Sequence changes in a nanobody against a MaoC/PaaZ domain protein

The target was a bacterial MaoC/PaaZ C-terminal domain-containing protein.

Target sequence: MAELTVGPISRETLQEFASASGDPNPIHVDPAAARAAGMDDVIVHGMFSMAQLGRLLTKSFSQEAIRSFRVSFVAPVPVGAALTCRGRVVDDTKVVLTAALPDGTTVARGEALIDTQEGTRRNRVREG

Starting nanobody, numbered sequentially along the chain: QVQLQESGGGLVQAGGSLRLSCAASGSTLRLYEVGWYRQAPGKEREQVAGINPNGYAKYADSVKGRFTISRDNDTVYLQMNSLKPEDTAVYYCAASRDFFGRGEHEYDYWGQGTQVTVSS

A model of the two together, with the target as the first chain:
């Protein structure tokens, strides 16, 4: 099984994501606005990073098995960056996820609760 | 900590079949990527099959078409058909906590192994 790698994340990708997500915040698309807010350049949307961790989960588990999913954003993701997404089982019901820059800096942490048995078995029973 | 136990090994004539099982004590394998490895005397250990929690399977070229990995909630199976003397080895079940992210380098938990002997 391979890592989920995304990017490099282009300015075009940020523009498209801003339009599709409905988040017009200029710190993601306008370098002058980002600099006025104290950043070196535009940064990637937190929701973009969350979406990539969600893709990792659904590659490994069915949507029906995922009972909850939440993400903490711990560092900004600069334009042009690549992300490496990883997941790890921590107990019988819980997984943790990370997104990291190529230098190993964690930029997002995710947590999901996975249904161990009940949902899958009930979804197999159909009545006409 | 997960403890793995293999079963189903034994002596079989060439052309025969065996079904190996792997289970965890005190836990479930449901969330884990699980692989089957084998090691013959004097040879390096090799992965023969792997399966992710969603049921996606992969196989070594040497066993494709003859071996099938499968899983239910708590158990992972290796169905071995058309067995050959060169399939003789100790077979190990292994489980990984990492889903995506490490590739194929290491599994976190290993069973003690079960002997498979294929006589000609």
């Amino acid at each position: 099984m391979a890592e989920l790698t995304v990017g490099p994340i282009s300015r075009e990708t940020l523009q498209e994501f801003a339009s599709a997500s409905g988040d017009p915040n200029p710190i993601h698309v306008d370098p002058a606005a980002a600099r006025a807010a104290g950043m070196d350049d535009v940064i990637v949307h937190g929701m973009f990073s969350m979406a990539q961790l969600g893709r990792l989960l659904t590659k490994s588990f069915s949507q029906e098995a995922i009972r909850s999913f939440r993400v903490s954003f711990v560092a900004p993701v600069p334009v042009g960056a690549a992300l490496t997404c990883r997941g790890r089982v921590v107990d019988d019901t819980k997984v943790v996820l990370t997104a990291a820059l190529p230098d190993g800096t964690t930029v997002a942490r995710g947590e999901a609760l996975i249904d161990t048995q009940e949902g899958t078995r009930r979804n197999r029973v159909r009545e006409g | 900590q997960v403890q793995l136990q293999e079963s189903g090994g034994g002596l079989v004539q060439a052309g025969g079949s065996l079904r190996l099982s792997c289970a965890a004590s005190g836990s479930t394998l449901r969330l884990y990527e699980v692989g089957w490895y084998r090691q013959a005397p004097g040879k390096e250990r090799e992965q023969v099959a792997g399966i992710n929690p969603n049921g996606y399977a992969k196989y070594a070229d040497s066993v494709k078409g003859r071996f099938t990995i499968s899983r239910d909630n708590d158990t992972v199976y290796l169905q071995m058909n058309s067995l050959k003397p060169e399939d003789t080895a100790v077979y190990y079940c292994a489980a990984s906590r990492d889903f995506f992210g490490r590739g194929e380098h290491e599994y976190d938990y290993w069973g003690q192994g079960t002997q498979v002997t294929v006589s000609s």

All structures and binding outcomes described here were computed rather than measured.

Trial 1 combined E33Y in CDR1 with F99D in CDR3. Binder E33 had no stable contact, whereas F99 lay against target L56, L57, S60, F61, G87, R88, V95 and L97 and shared a backbone hydrogen bond with G87. The pair weakened predicted affinity and was discarded. The variant could not be placed reliably on the target. Burying a carboxylate in a largely hydrophobic pocket was a plausible cause, although neither change was isolated.

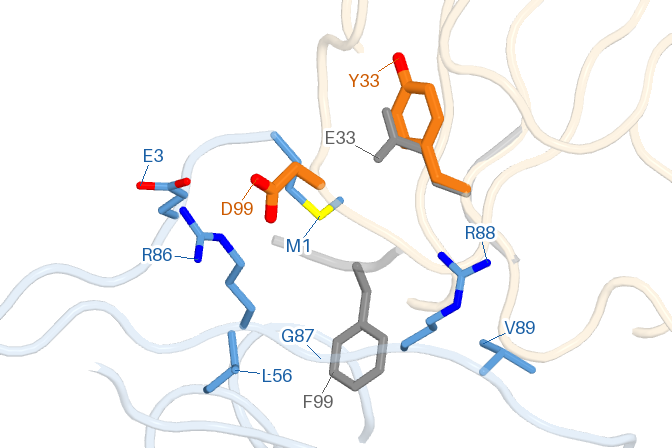
F99D and E33Y overlaid on the earlier pose near target L56, G87 and R88, with old side chains gray, new ones orange and target residues blue. Dashes in these pictures mark polar contacts in a single prediction; the discussion ignores those that don't recur across predictions.

Trial 2 made Y32S in CDR1, where the tyrosine rested on target V89. With serine there, affinity was predicted to fall, and Y32 stayed. No dependable binding mode emerged, suggesting that the ring supported the interface or the shape of the loop.

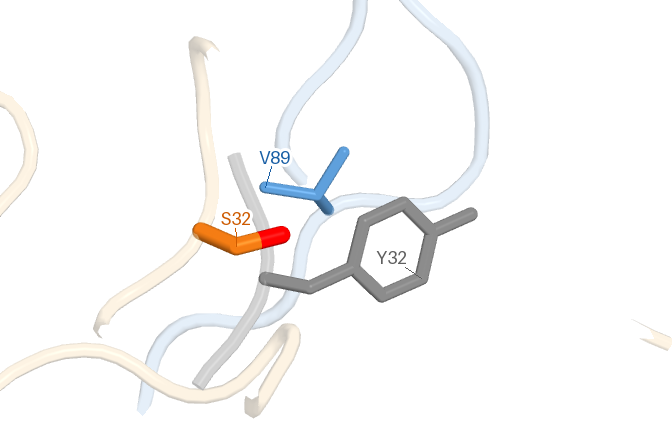
Y32S beside target V89.

Trial 3 paired two CDR3 changes, F99L and E106D. Binder F99 occupied the hydrophobic pocket, and E106 had no lasting contact. Together they made for a better predicted binder, which became the best design so far. L99 kept the backbone bond to target G87 and contacted S60, F61 and V95, while D106 grazed target A2. Leucine may have fitted the pocket more comfortably than the rigid ring, but the gain belonged to the pair.

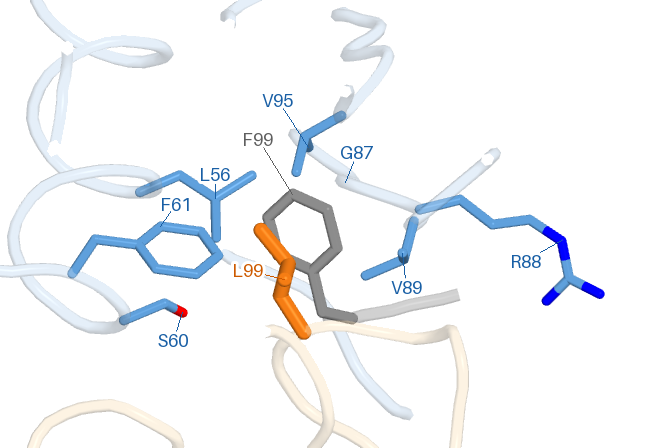
F99L among target L56, S60, F61, G87 and V95.

Trial 4 introduced S27T and Y32F in CDR1. Binder S27 hydrogen-bonded to target D92, and Y32 touched target V89. The variant showed neither gain nor loss in predicted binding and was not kept. T27 only brushed D92 and F32 had no stable contact, while binder R97 gained packing against V89. Read alongside Y32S, this suggested that the ring at position 32 mattered more than its hydroxyl, perhaps as support for the loop.

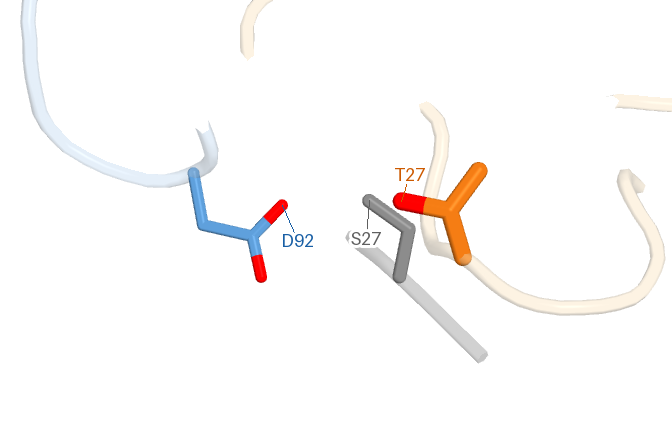
S27T beside target D92.

Trial 5 combined E33D in CDR1 with R102S in CDR3. Binder E33 made no steady contact, and R102 skimmed target M1 and E3. The variant was expected to bind more tightly than the best design so far, and both changes were carried forward. D33 still lacked a partner, and S102 lightly touched target M1 and A2. These contacts did not explain the improvement.

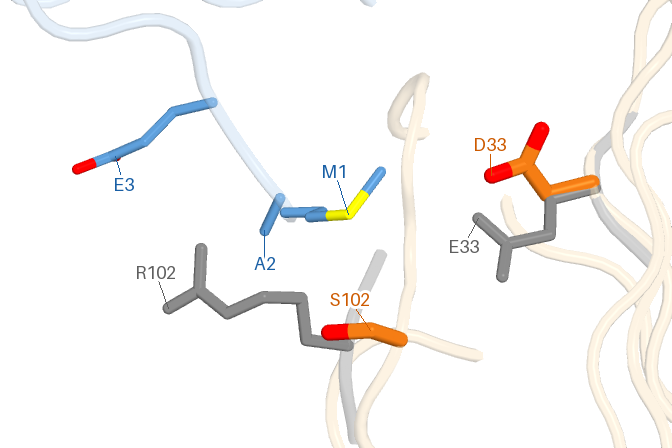
R102S and E33D, shown with target M1, A2 and E3.

Trial 6 reversed a CDR3 charge with R97E. Binder R97 lay against target R88, despite their like charges, and shared a backbone hydrogen bond with target V89. Of the two designs, the better predicted binder remained the best design so far. E97 kept both contacts and formed a salt bridge with R88, but binder L99 lost its packing against target S60. The favorable charge pairing was apparently insufficient, possibly because arginine helped to position CDR3.

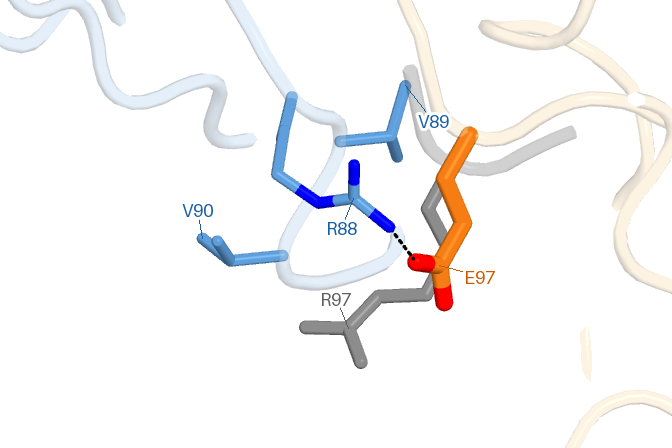
R97E beside target R88, V89 and V90.

Trial 7 made N52H in CDR2, where the asparagine hydrogen-bonded to the backbone of target K59. The change left predicted affinity about as it was and was not adopted. H52 packed against and hydrogen-bonded to target S60. However, binder P53 lost its packing on S60, and binder N54 lost its contact with target F61 and its bond to the S62 backbone. The gains and losses probably offset each other.

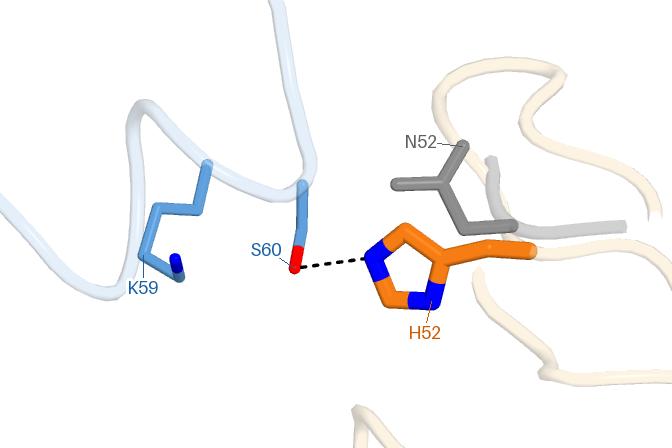
N52H beside target K59 and S60.

Trial 8 made F100L in CDR3. The phenylalanine contacted target A2, L56 and K59 and shared a backbone hydrogen bond with A2. With leucine in its place, affinity was predicted to rise, and the change was kept. L100 retained only the L56 and K59 contacts, and binder L99 ceased to pack against target S60. A smaller aliphatic side chain may have sat more easily on this surface, although the contacts alone did not account for the gain.

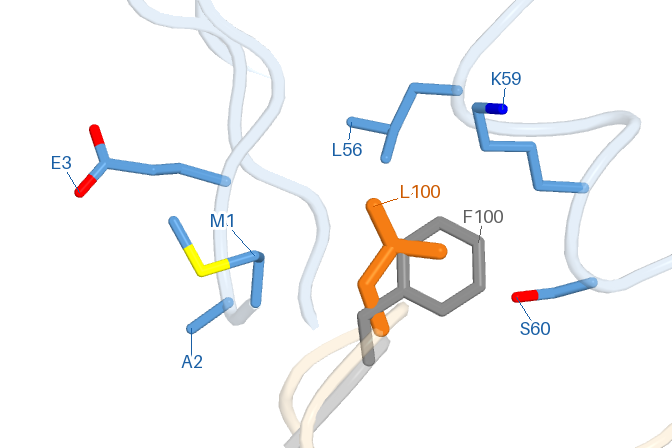
F100L near target A2, L56 and K59.

Trial 9 combined L31F in CDR1 with N52H in CDR2. Binder L31 nestled among target F61, V89, D92, T93 and I114, and N52 bonded to the target K59 backbone. The changes made for a far worse predicted binder and were rejected. No reliable complex was obtained. Because N52H alone had been about neutral in an earlier background, the likelier cause was a phenyl ring too bulky for the site around position 31.

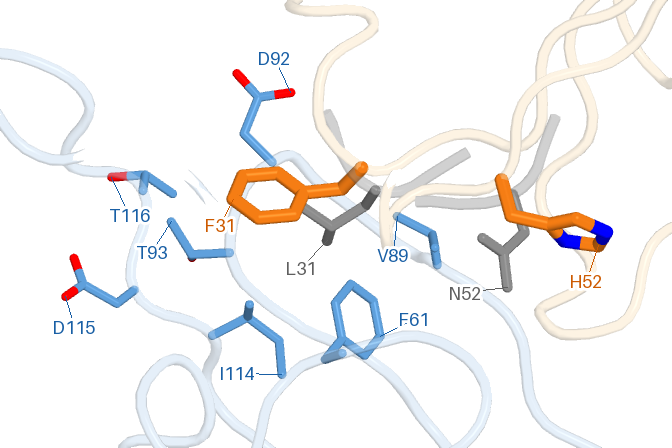
L31F and N52H, shown with target F61, V89, D92, T93 and I114.

Trial 10 made N52L, replacing the CDR2 side chain that bonded to the backbone of target K59. The variant brought no real gain or loss in computed binding, so N52 stayed. L52 only grazed target K59 and S60, while binder N54 exchanged its bond to the target S62 backbone for one to the K59 backbone. This neighbor may have compensated for the missing amide.

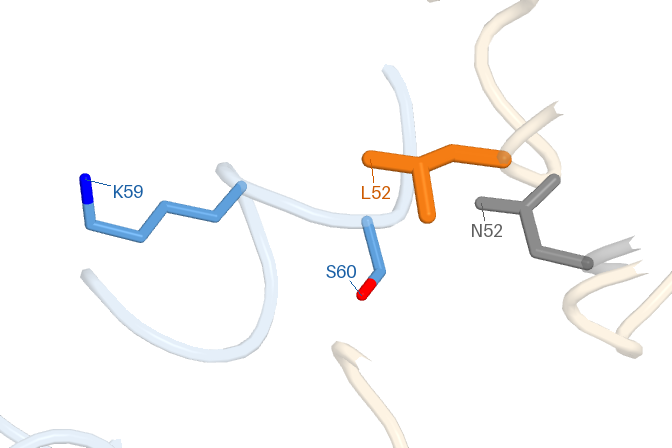
N52L beside target K59 and S60.

Trial 11 paired L31N with the reversion L99F. Binder L31 occupied the site around target F61, V89 and I114, while L99 contacted target L56, F61, G87 and V95. The variant was expected to bind far more weakly than the best design so far and was dropped. Its position on the target was uncertain. A polar amide among hydrophobic residues and a larger ring in the pocket could both have contributed.

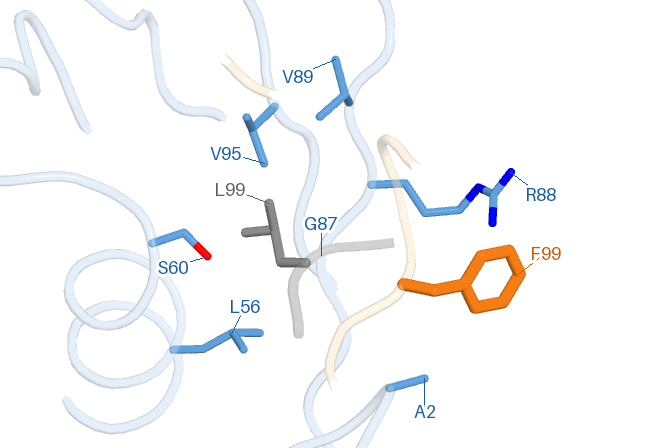
L99F overlaid on the earlier pose near target L56, S60, G87 and V95.

Trial 12 introduced L99T and D108G in CDR3. Binder L99 filled the pocket, and D108 formed a salt bridge with target R88. Of the two designs, the best design so far was by far the better predicted binder, and it was retained. The variant had no trustworthy pose. Threonine offered less nonpolar surface and glycine could not form the salt bridge, so either loss might have been responsible.

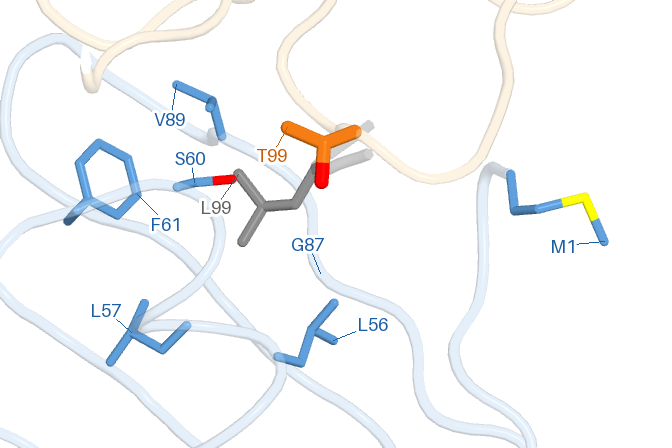
L99T overlaid on the earlier pose near target L56, L57, F61 and G87.

Trial 13 restored two starting CDR3 residues with L100F and D106E. Binder L100 lay against target L56 and K59, and D106 brushed target A2. The pair lowered predicted affinity and was not kept. F100 added packing against A2, while E106 had no stable contact. The result agreed with the preference for leucine in trial 8, although D106E may also have played a part.

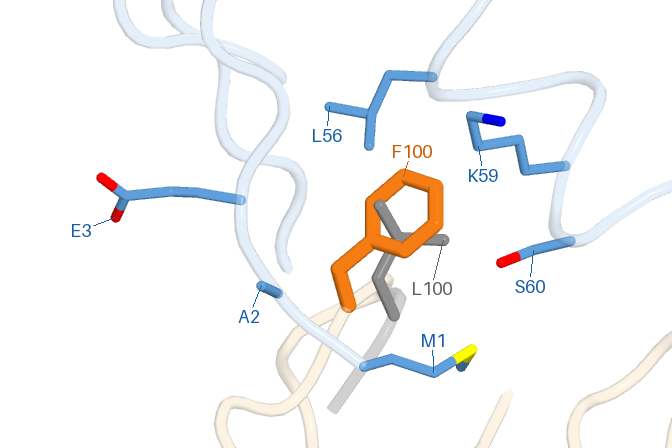
L100F near target A2, L56 and K59.

Trial 14 combined R97Y and G101F in CDR3. Binder R97 rested on target R88 and hydrogen-bonded to the V89 backbone through both its main chain and its side chain, while G101 grazed target A2. With both changes, affinity was predicted to fall sharply, and neither was kept. The variant could not be positioned with confidence. Either aromatic ring might have crowded the interface or reshaped the loop.

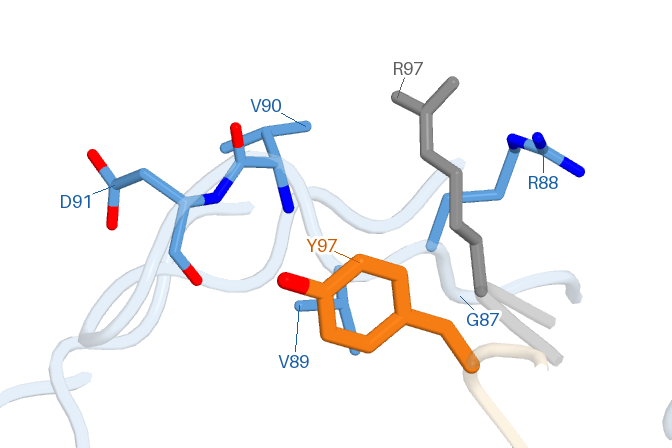
R97Y overlaid on the earlier pose near target R88, V89 and V90.

Trial 15 paired N52D with L99F. Binder N52 bonded to the target K59 backbone, and L99 sat in the pocket with its backbone bonded to target G87. The pair made for a much worse predicted binder and was discarded. The pose shifted, with D52 forming a salt bridge to target R126 and binder P53 leaving target S60. F99 contacted target S60, F61, G87, R88 and V95 but lacked the backbone bond. The new charge, the larger ring or both may have displaced the binder.

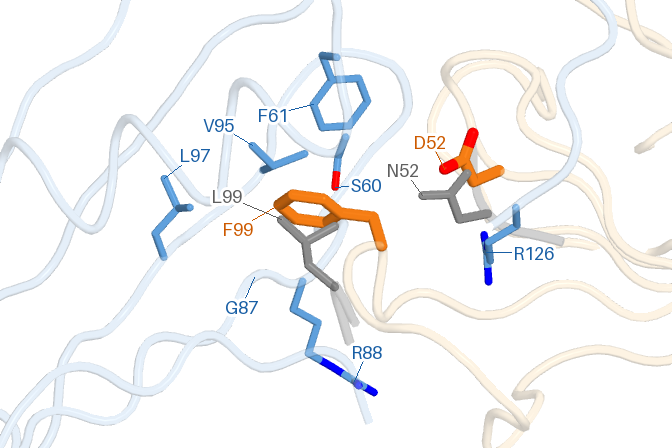
L99F and N52D, shown with target S60, F61, G87, V95 and R126.

Trial 16 made G101P in CDR3, where the glycine only skimmed target A2. The variant was predicted to bind better and became the best design so far. P101 touched A2 just as lightly, but binder D98 gained packing against it. Proline restricts backbone motion and may have held the loop in a shape suited to binding.

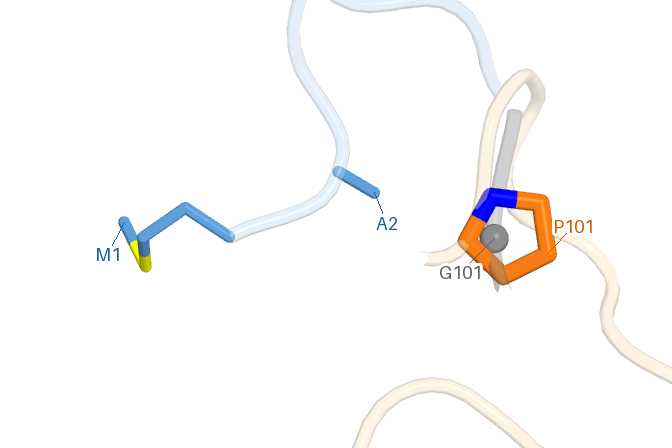
G101P beside target M1 and A2.

Trial 17 introduced P101T and D108W. Binder P101 brushed target A2, and D108 was salt-bridged to target R88. The variant was expected to bind more weakly than the best design so far and was set aside. T101 still grazed A2, and W108 packed against R88 in place of the salt bridge. Binder R97 gained packing on target V89 and no longer held its charge near R88, but binder D98 and L99 lost their packing on target A2 and V95, respectively. Losing the charge pair, the proline's rigidity or both was the likely cost.

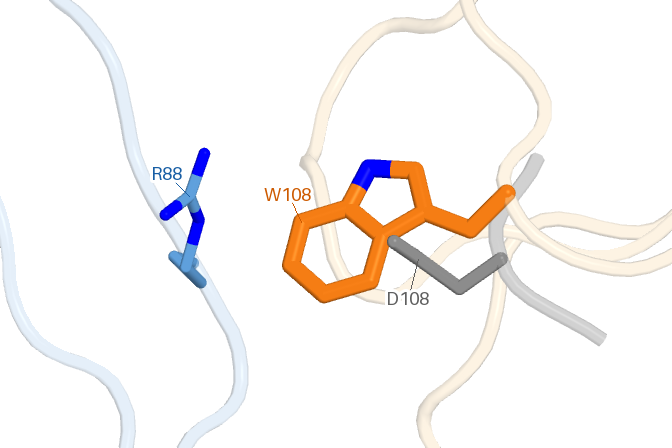
D108W beside target R88.

Trial 18 combined R97K and L100G. Binder R97 engaged target R88 and V89, and L100 covered target L56 and K59. Of the two designs, the best design so far was the better predicted binder and was retained. K97 stayed against R88 and kept the main-chain bond to V89, but lacked arginine's side-chain bond. G100 only brushed target M1, A2 and E3, and binder D98 and L99 lost their packing on target A2 and L56, respectively. Both the missing hydrogen bond and the reduced hydrophobic contact could have mattered.

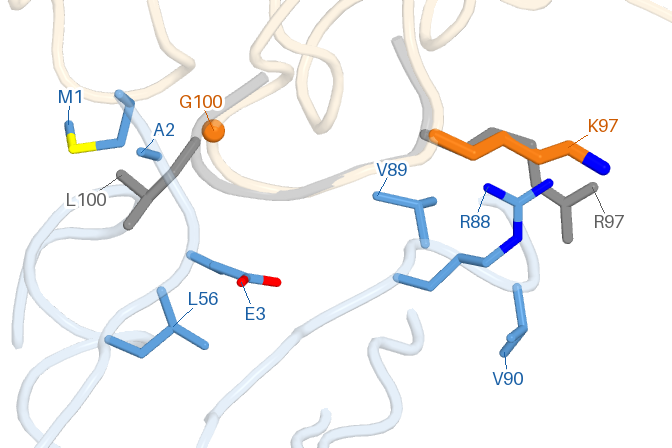
R97K and L100G, shown with target A2, L56, R88 and V89.

The best design overall came from trial 16 and carried E33D, F99L, F100L, G101P, R102S and E106D. It was predicted to bind far better than the starting nanobody, and its interface was modelled with confidence.

Final sequence: QVQLQESGGGLVQAGGSLRLSCAASGSTLRLYDVGWYRQAPGKEREQVAGINPNGYAKYADSVKGRFTISRDNDTVYLQMNSLKPEDTAVYYCAASRDLLPSGEHDYDYWGQGTQVTVSS

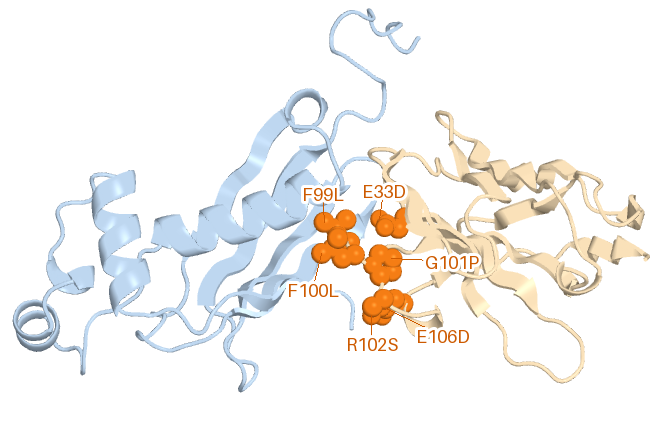
The final complex, with the target pale blue, the binder pale orange and the side chains that differ from the start as orange spheres.

Overall, the predictions favored leucine at three binder positions: 31 against target F61, V89 and I114; 99 in the pocket lined by target L56, L57, F61 and V95; and 100 against target L56 and K59. Around these, binder R97 and L99 hydrogen-bonded to the target strand at V89 and G87, and binder D98 and D108 formed salt bridges with target R88. The predictions also favored an aromatic ring at binder position 32, proline at 101, and D33 with S102 as a pair. Position 52, beside the end of the target helix, tolerated asparagine, histidine or leucine.

The clearest things to avoid in the binder were serine at 32, phenylalanine at 100 and glutamate at 97, despite its salt bridge. Aromatic or polar replacements for the leucines at 31 and 99, other replacements for R97 and removal of the D108 carboxylate were also disfavored, though only in combination with other changes. In these predictions, moderately sized hydrophobic side chains and an apparently well-held CDR3 served better than added bulk.